Interviewer: A methionine on one strand of the target meets several binder side chains at once. The target is the double-stranded RNA-binding domain of Helicobacter pylori ribonuclease 3, and the binder is a nanobody.

The target sequence is DYKTALQELTQAQFCVIPTYQLLQEKGPDHHKEFEMALYIQDKMYATAKGKSKKEAEQQCAYYALQKLKE

The starting binder is QVQLQESGGGLVQAGGSLRLSCAASGYTFSIRLLGWYRQAPGKEREFVAAIDRDGTTVYADSVKGRFTISRDNAKNTVYLQMNSLKPEDTAVYYCAAFLKYNPNKIYWGQGTQVTVSS

Predicted complex (target, then binder):
Amino acid sequence: DYKTALQELTQAQFCVIPTYQLLQEKGPDHHKEFEMALYIQDKMYATAKGKSKKEAEQQCAYYALQKLKE
Amino acid sequence: QVQLQESGGGLVQAGGSLRLSCAASGYTFSIRLLGWYRQAPGKEREFVAAIDRDGTTVYADSVKGRFTISRDNAKNTVYLQMNSLKPEDTAVYYCAAFLKYNPNKIYWGQGTQVTVSS
Repeated sequence: DYKTALQELTQAQFCVIPTYQLLQEKGPDHHKEFEMALYIQDKMYATAKGKSKKEAEQQCAYYALQKLKE
Repeated sequence: QVQLQESGGGLVQAGGSLRLSCAASGYTFSIRLLGWYRQAPGKEREFVAAIDRDGTTVYADSVKGRFTISRDNAKNTVYLQMNSLKPEDTAVYYCAAFLKYNPNKIYWGQGTQVTVSS
């Protein structure tokens, strides 16, 4: 679970948790697309799209984990 | 508690350029993200671009490579440089602010009309 892994890393390294912001939700109710932004320490680390908020957040967390590895 | 005022809209020929400005006032220290949305008649308001205080940007796919968002933190102002404009870019453009402490509330400006003629 990328969201959980990211939270553990950011708590350990920065003493903060990530936060997620909905940027856009569009499309018909049964085919919605969500775009989310992810923040750590008020800095935007990733944006991603998904068919649900949770899916987009997981993708954001995946991208952020890639950026944070050495 | 945050007010946003857009300017710079107008009529421009396809292929042309236009620069929008949005000045933020009020509790501006709480702003996490400034951005632009647009709404064409009969369509949902759609995301265009956003920038955080460190200058990190995100763009909608439809405008990547043509639009550039920037900000001047000292003036609490965000800009949208729109190049290679197309008739499909015609819309009312709204400035948006997202706050650190209330992520569910978006502050909107009144909007500025951009019209791109063919």

Designer: Every structure and outcome here is computed, not measured. Numbering is sequential along each chain, with no antibody scheme. That methionine, target M44, touches binder L33 in CDR1 and D52, T56 and V58 in CDR2.

Interviewer: Binder D54, in CDR2, only grazes target K43. What would you expect from D to Y at position 54?

Designer: Expect stronger binding, probably. The tyrosine rests against that lysine, whose long hydrocarbon stem plausibly suits a ring. This design becomes the parent sequence.

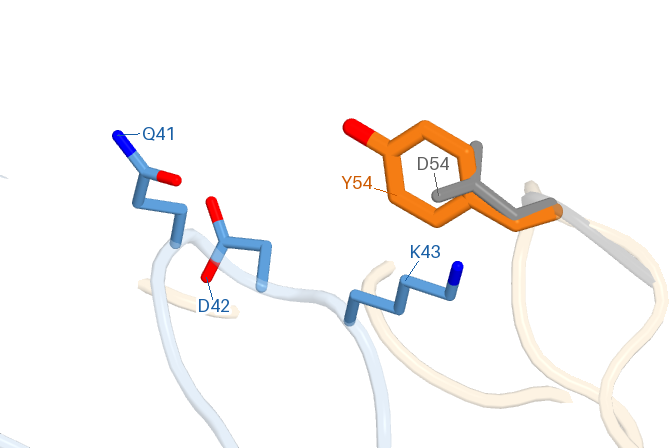
D to Y at position 54, with the old side chain gray, the new one orange and target Q41, D42 and K43 blue. The close-ups each come from a single predicted structure, whose polar contacts are dashed; the text goes by what most predictions agree on, which may be fewer bonds.

Interviewer: Binder T56 touches target M44, and K100 in CDR3 touches target D42. T to W at position 56 with K to N at position 100 would impair recognition. True?

Designer: True, predicted recognition is badly impaired, and no reliable pose emerges. Added bulk or lost charge could be responsible.

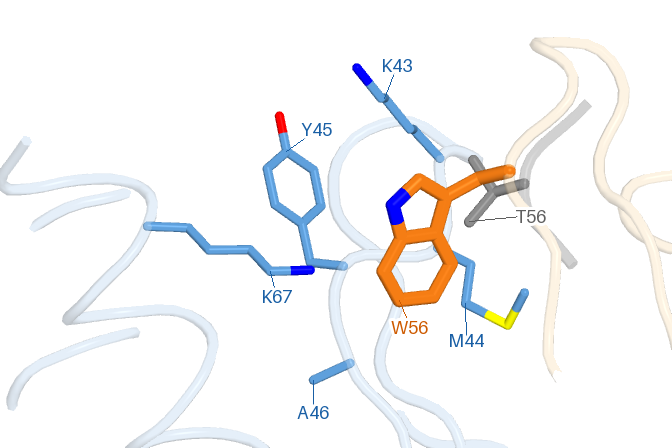
T to W at position 56, near target K43, M44 and Y45.

Interviewer: Binder V58 lies against target M44 and T47. Is V to Y at position 58 harmful or helpful?

Designer: Very harmful, by prediction. The binder cannot be placed with confidence, perhaps because the ring has too little room.

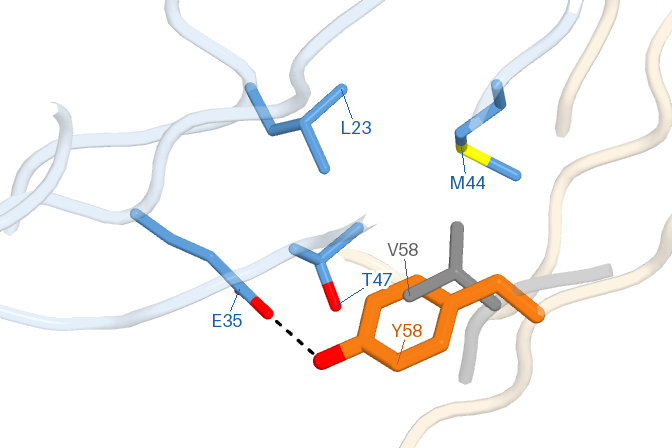
V to Y at position 58, near target M44 and T47.

Interviewer: Binder R32, in CDR1, hydrogen-bonds to target T19, touches target Y39 and forms a salt bridge with target D42. What would you expect from R to V at position 32?

Designer: Expect roughly unchanged binding. Valine loses the polar bonds but still touches target Y39 and D42, while binder L33 gains contact with that tyrosine, possibly compensating. The parent sequence keeps arginine.

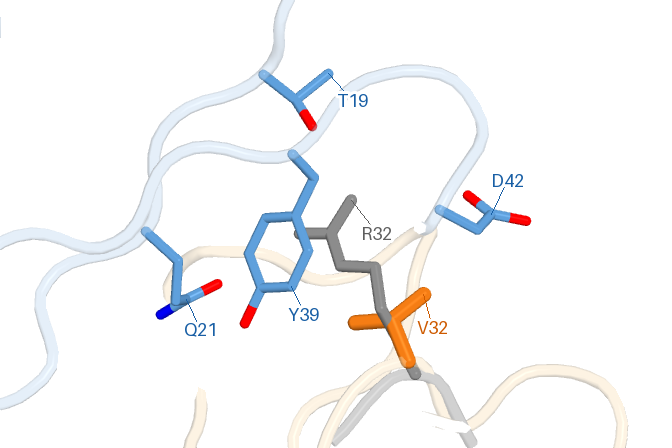
R to V at position 32, near target T19, Y39 and D42.

Interviewer: Binder L33 touches target M44, and binder K100 touches target D42. L to W at position 33 with K to N at position 100 would impair recognition. True?

Designer: True, modelled recognition falls sharply. Tryptophan hydrogen-bonds to target Q21 and Y39 and touches target L23, but asparagine scarcely reaches target D42, and binder R32 stops packing there. The new bonds may not repay the loosened hold on that acid.

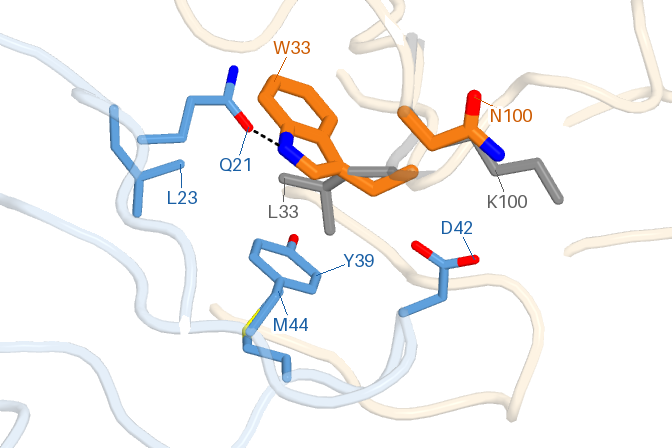
L to W at position 33 and K to N at position 100, near target Q21, Y39 and D42.

Interviewer: Binder V58 meets target M44 and T47, and binder K100 meets target D42. Is V to A at position 58 with K to R at position 100 harmful or helpful?

Designer: Helpful, in the prediction, and both join the parent sequence. Alanine keeps the methionine contact, and arginine forms a salt bridge with target D42. In the binder's framework, E44 gains a hydrogen bond to the backbone of target G27, and E46 a salt bridge with target K26. The binder may settle closer, though neither mutation can take sole credit.

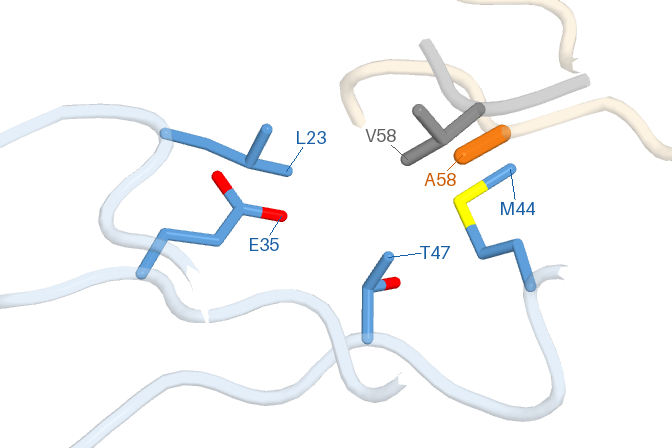
V to A at position 58, near target M44 and T47.

Interviewer: Binder L33 still touches target M44. What would you expect from L to A at position 33?

Designer: Expect about the same binding. Alanine touches target Y39 instead, and binder R32 loses its salt bridge. Leucine's bulk seems dispensable, but it stays in the parent sequence.

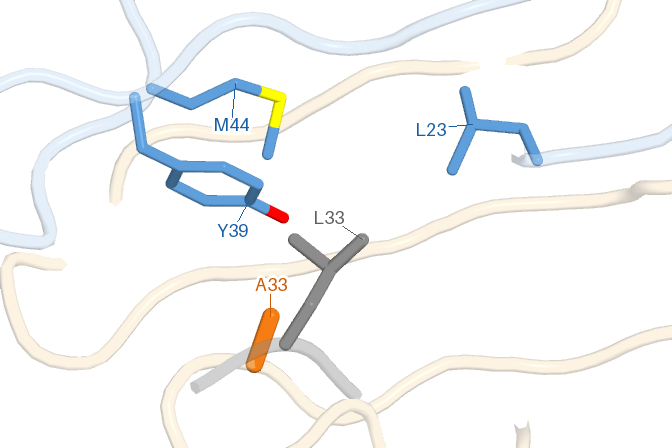
L to A at position 33, near target L23, Y39 and M44.

Interviewer: Binder I106, in CDR3, makes no lasting target contact. I to P at position 106 would impair recognition. True?

Designer: Not true; predicted recognition improves, and proline enters the parent sequence. It makes no lasting contact either, though binder R32 gains a hydrogen bond to target Q21. Proline may stiffen the loop, but its contacts cannot explain the gain.

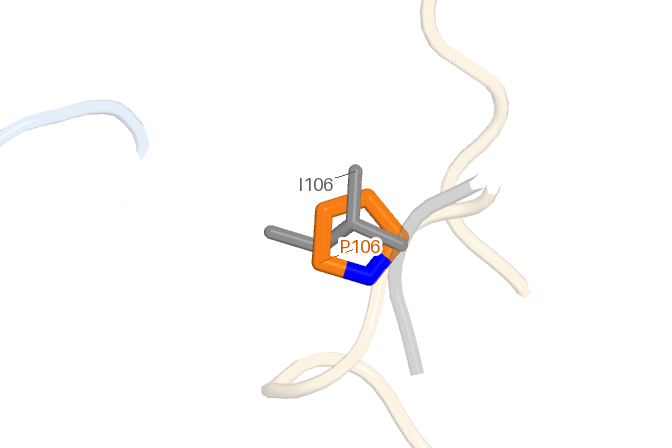
I to P at position 106, with no target residue close enough to draw.

Interviewer: Binder A58 touches target M44, and F98 in CDR3 touches target Q21. Is A to P at position 58 with F to K at position 98 harmful or helpful?

Designer: Strongly harmful, as modelled. Both contacts persist, and lysine bonds to the backbone of target L22. However, binder R32 loses its bond to target Q21, binder E46 its salt bridge, and binder F47 its contact with target L23. Either mutation might shift the binding face.

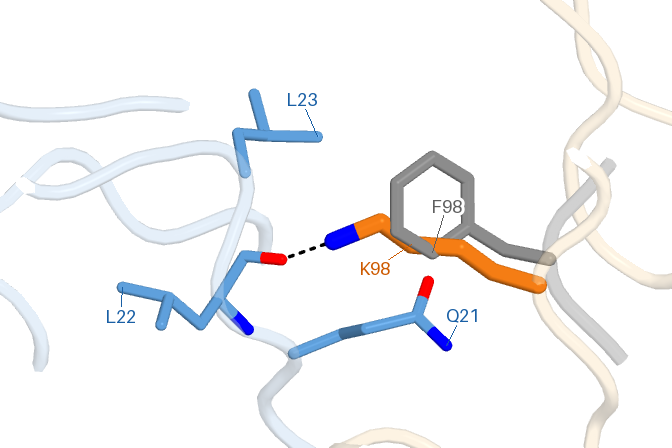
F to K at position 98, near target Q21, L22 and L23.

Interviewer: Binder D52 hydrogen-bonds to the backbone of target M44. What would you expect from D to E at position 52?

Designer: Expect weaker binding, likely. Glutamate keeps the bond and leans on the methionine, while binder A58 loses contact with it. With charge unchanged, the extra length is the probable cost.

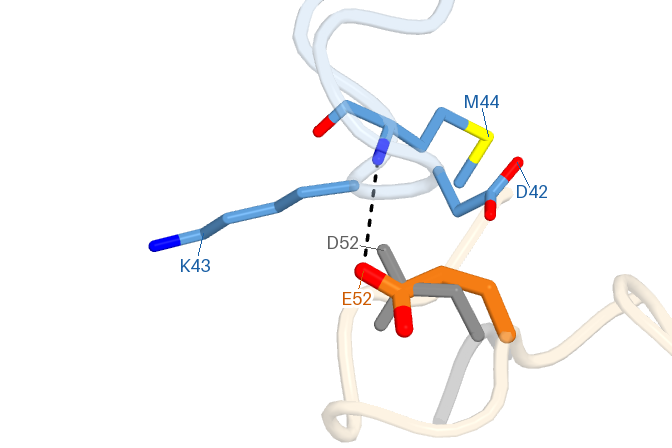
D to E at position 52, near target D42, K43 and M44.

Interviewer: Binder D52 holds that backbone, and P103 in CDR3 touches target Q21. D to N at position 52 with P to R at position 103 would impair recognition. True?

Designer: True, computed recognition is far poorer, with no trustworthy pose. Losing the acid's charge or the proline's rigidity could matter, but this design cannot separate them.

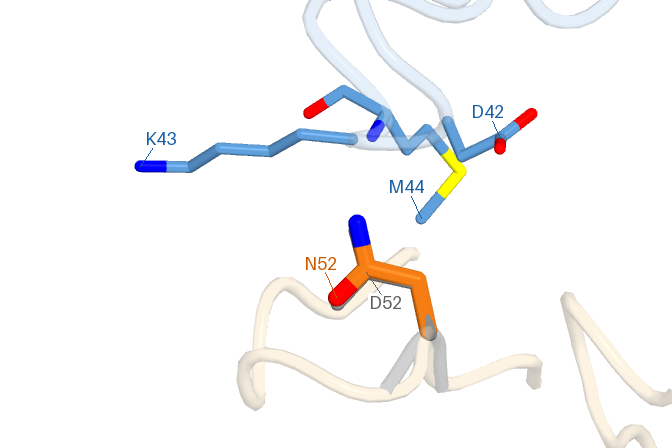
D to N at position 52, laid onto the parent sequence's pose near target D42, K43 and M44.

Interviewer: Binder L33 and Y54 rest on target M44 and K43, respectively. Is L to A at position 33 with Y to S at position 54 harmful or helpful?

Designer: Harmful, by prediction. Alanine only brushes target Y39, and serine hardly reaches target K43, although binder T56 now bonds to that lysine. Since the alanine alone is neutral in an earlier parent sequence, the missing ring is the likelier cause.

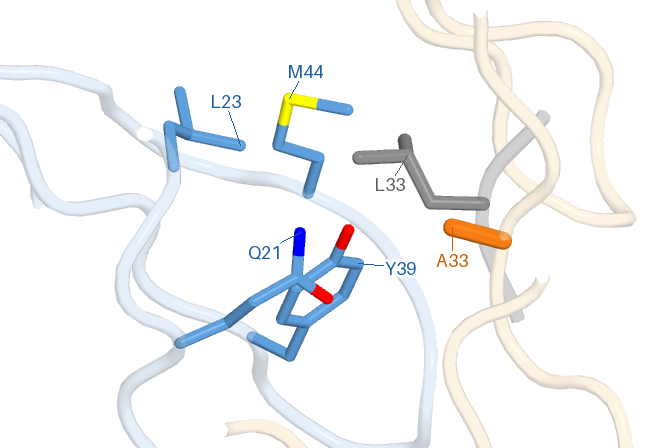
L to A at position 33, near target Q21, L23, Y39 and M44.

Interviewer: Binder Y54 touches target K43, and binder A58 touches target M44. What would you expect from Y to W at position 54 with A to L at position 58?

Designer: Expect much weaker binding. Tryptophan keeps the lysine contact, but leucine meets target T47 instead of the methionine. Binder E44 and F47 stop packing against target K26 and L23, and binder R32 loses its bond to target Q21. Crowding at position 58 would fit the tyrosine result there, though tryptophan may contribute.

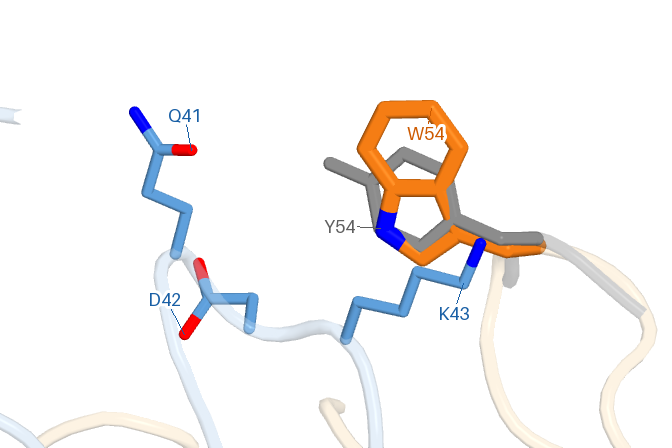
Y to W at position 54, near target Q41, D42 and K43.

Interviewer: Binder Y54 and T56 lie against target K43 and M44, respectively. Y to D at position 54 with T to G at position 56 would impair recognition. True?

Designer: True, predicted recognition suffers. Each new residue only skims its partner, so lost packing at either or both is the likely reason.

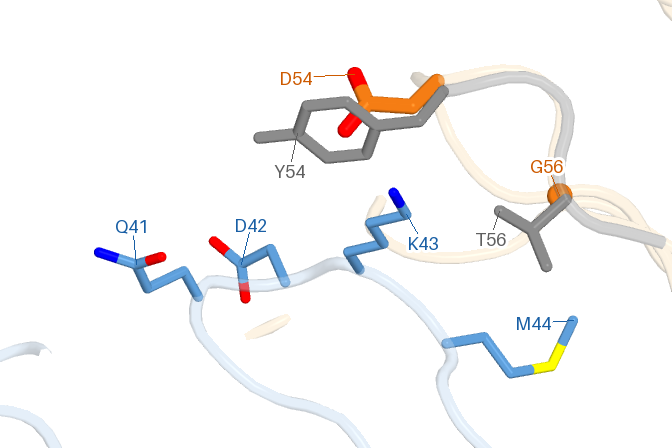
Y to D at position 54 and T to G at position 56, near target K43 and M44.

Interviewer: Binder R32 now engages target T19, Q21, Y39 and D42. Is R to Y at position 32 harmful or helpful?

Designer: Very harmful, as computed, leaving no dependable pose. Valine is tolerated in an earlier parent sequence, so lost charge alone seems insufficient. A broad, rigid ring may fit poorly.

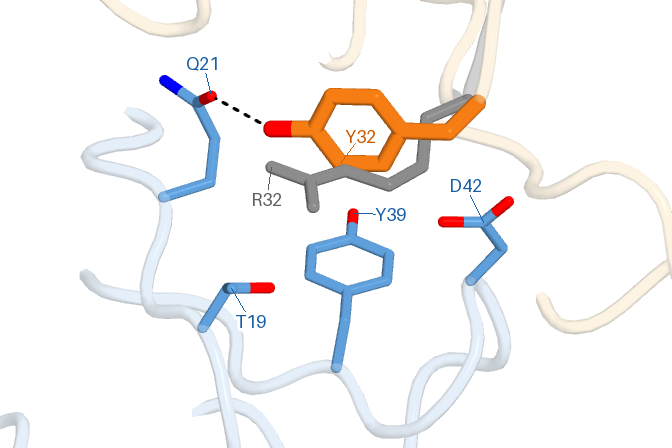
R to Y at position 32, near target T19, Q21, Y39 and D42.

Interviewer: Binder R32 has those same partners, and binder L33 touches target M44. What would you expect from R to N at position 32 with L to F at position 33?

Designer: Expect far weaker binding. Asparagine retains only target Y39, while phenylalanine leaves the methionine for target Q21, L23 and Y39. Binder R53 gains a salt bridge with target D42, apparently too little to offset the losses.

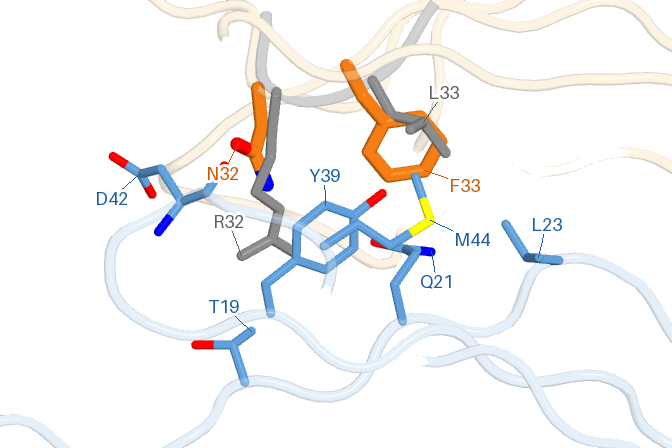
R to N at position 32 and L to F at position 33, near target Q21, L23, Y39 and D42.

Interviewer: Which design is best overall?

Designer: The one combining D to Y at position 54, V to A at position 58, K to R at position 100 and I to P at position 106. It is predicted to bind far better than the start, with a confidently modelled interface.

Its sequence is QVQLQESGGGLVQAGGSLRLSCAASGYTFSIRLLGWYRQAPGKEREFVAAIDRYGTTAYADSVKGRFTISRDNAKNTVYLQMNSLKPEDTAVYYCAAFLRYNPNKPYWGQGTQVTVSS

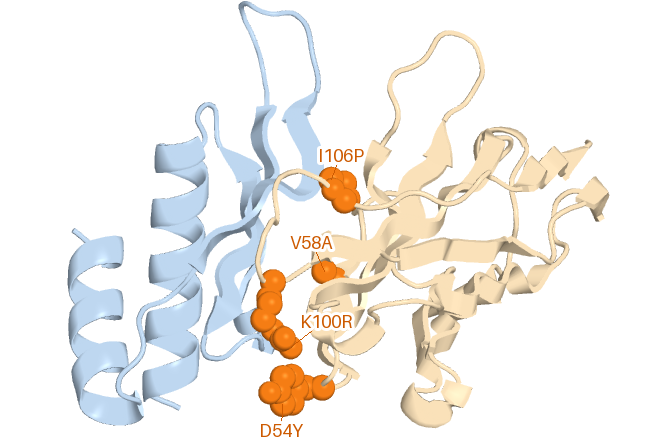
The final complex, with the target pale blue, the binder pale orange and side chains that differ from the start as orange spheres.

Interviewer: What does this target want from a binder?

Designer: The predictions favor compact side chains around target M44: a short acid at binder position 52 for its backbone, with T56 and A58 alongside. They favor tyrosine at binder position 54 against target K43, and proline at 106. Binder R32 and R100 pair with target D42, although valine is tolerated at 32, and the gain with R100 is never separated from A58.

Binder F98 and P103 cover target Q21. The framework contributes too, though no design varies it: aromatic Y37 and F47 lie along target L23, while acidic E46 and D61 pair with target K26 and K49.

The predictions disfavor tyrosine at binder positions 32 and 58 and a longer acid at 52. Large rings at 33 or 56 and asparagine at 100 are suspect as well, though only from paired mutations.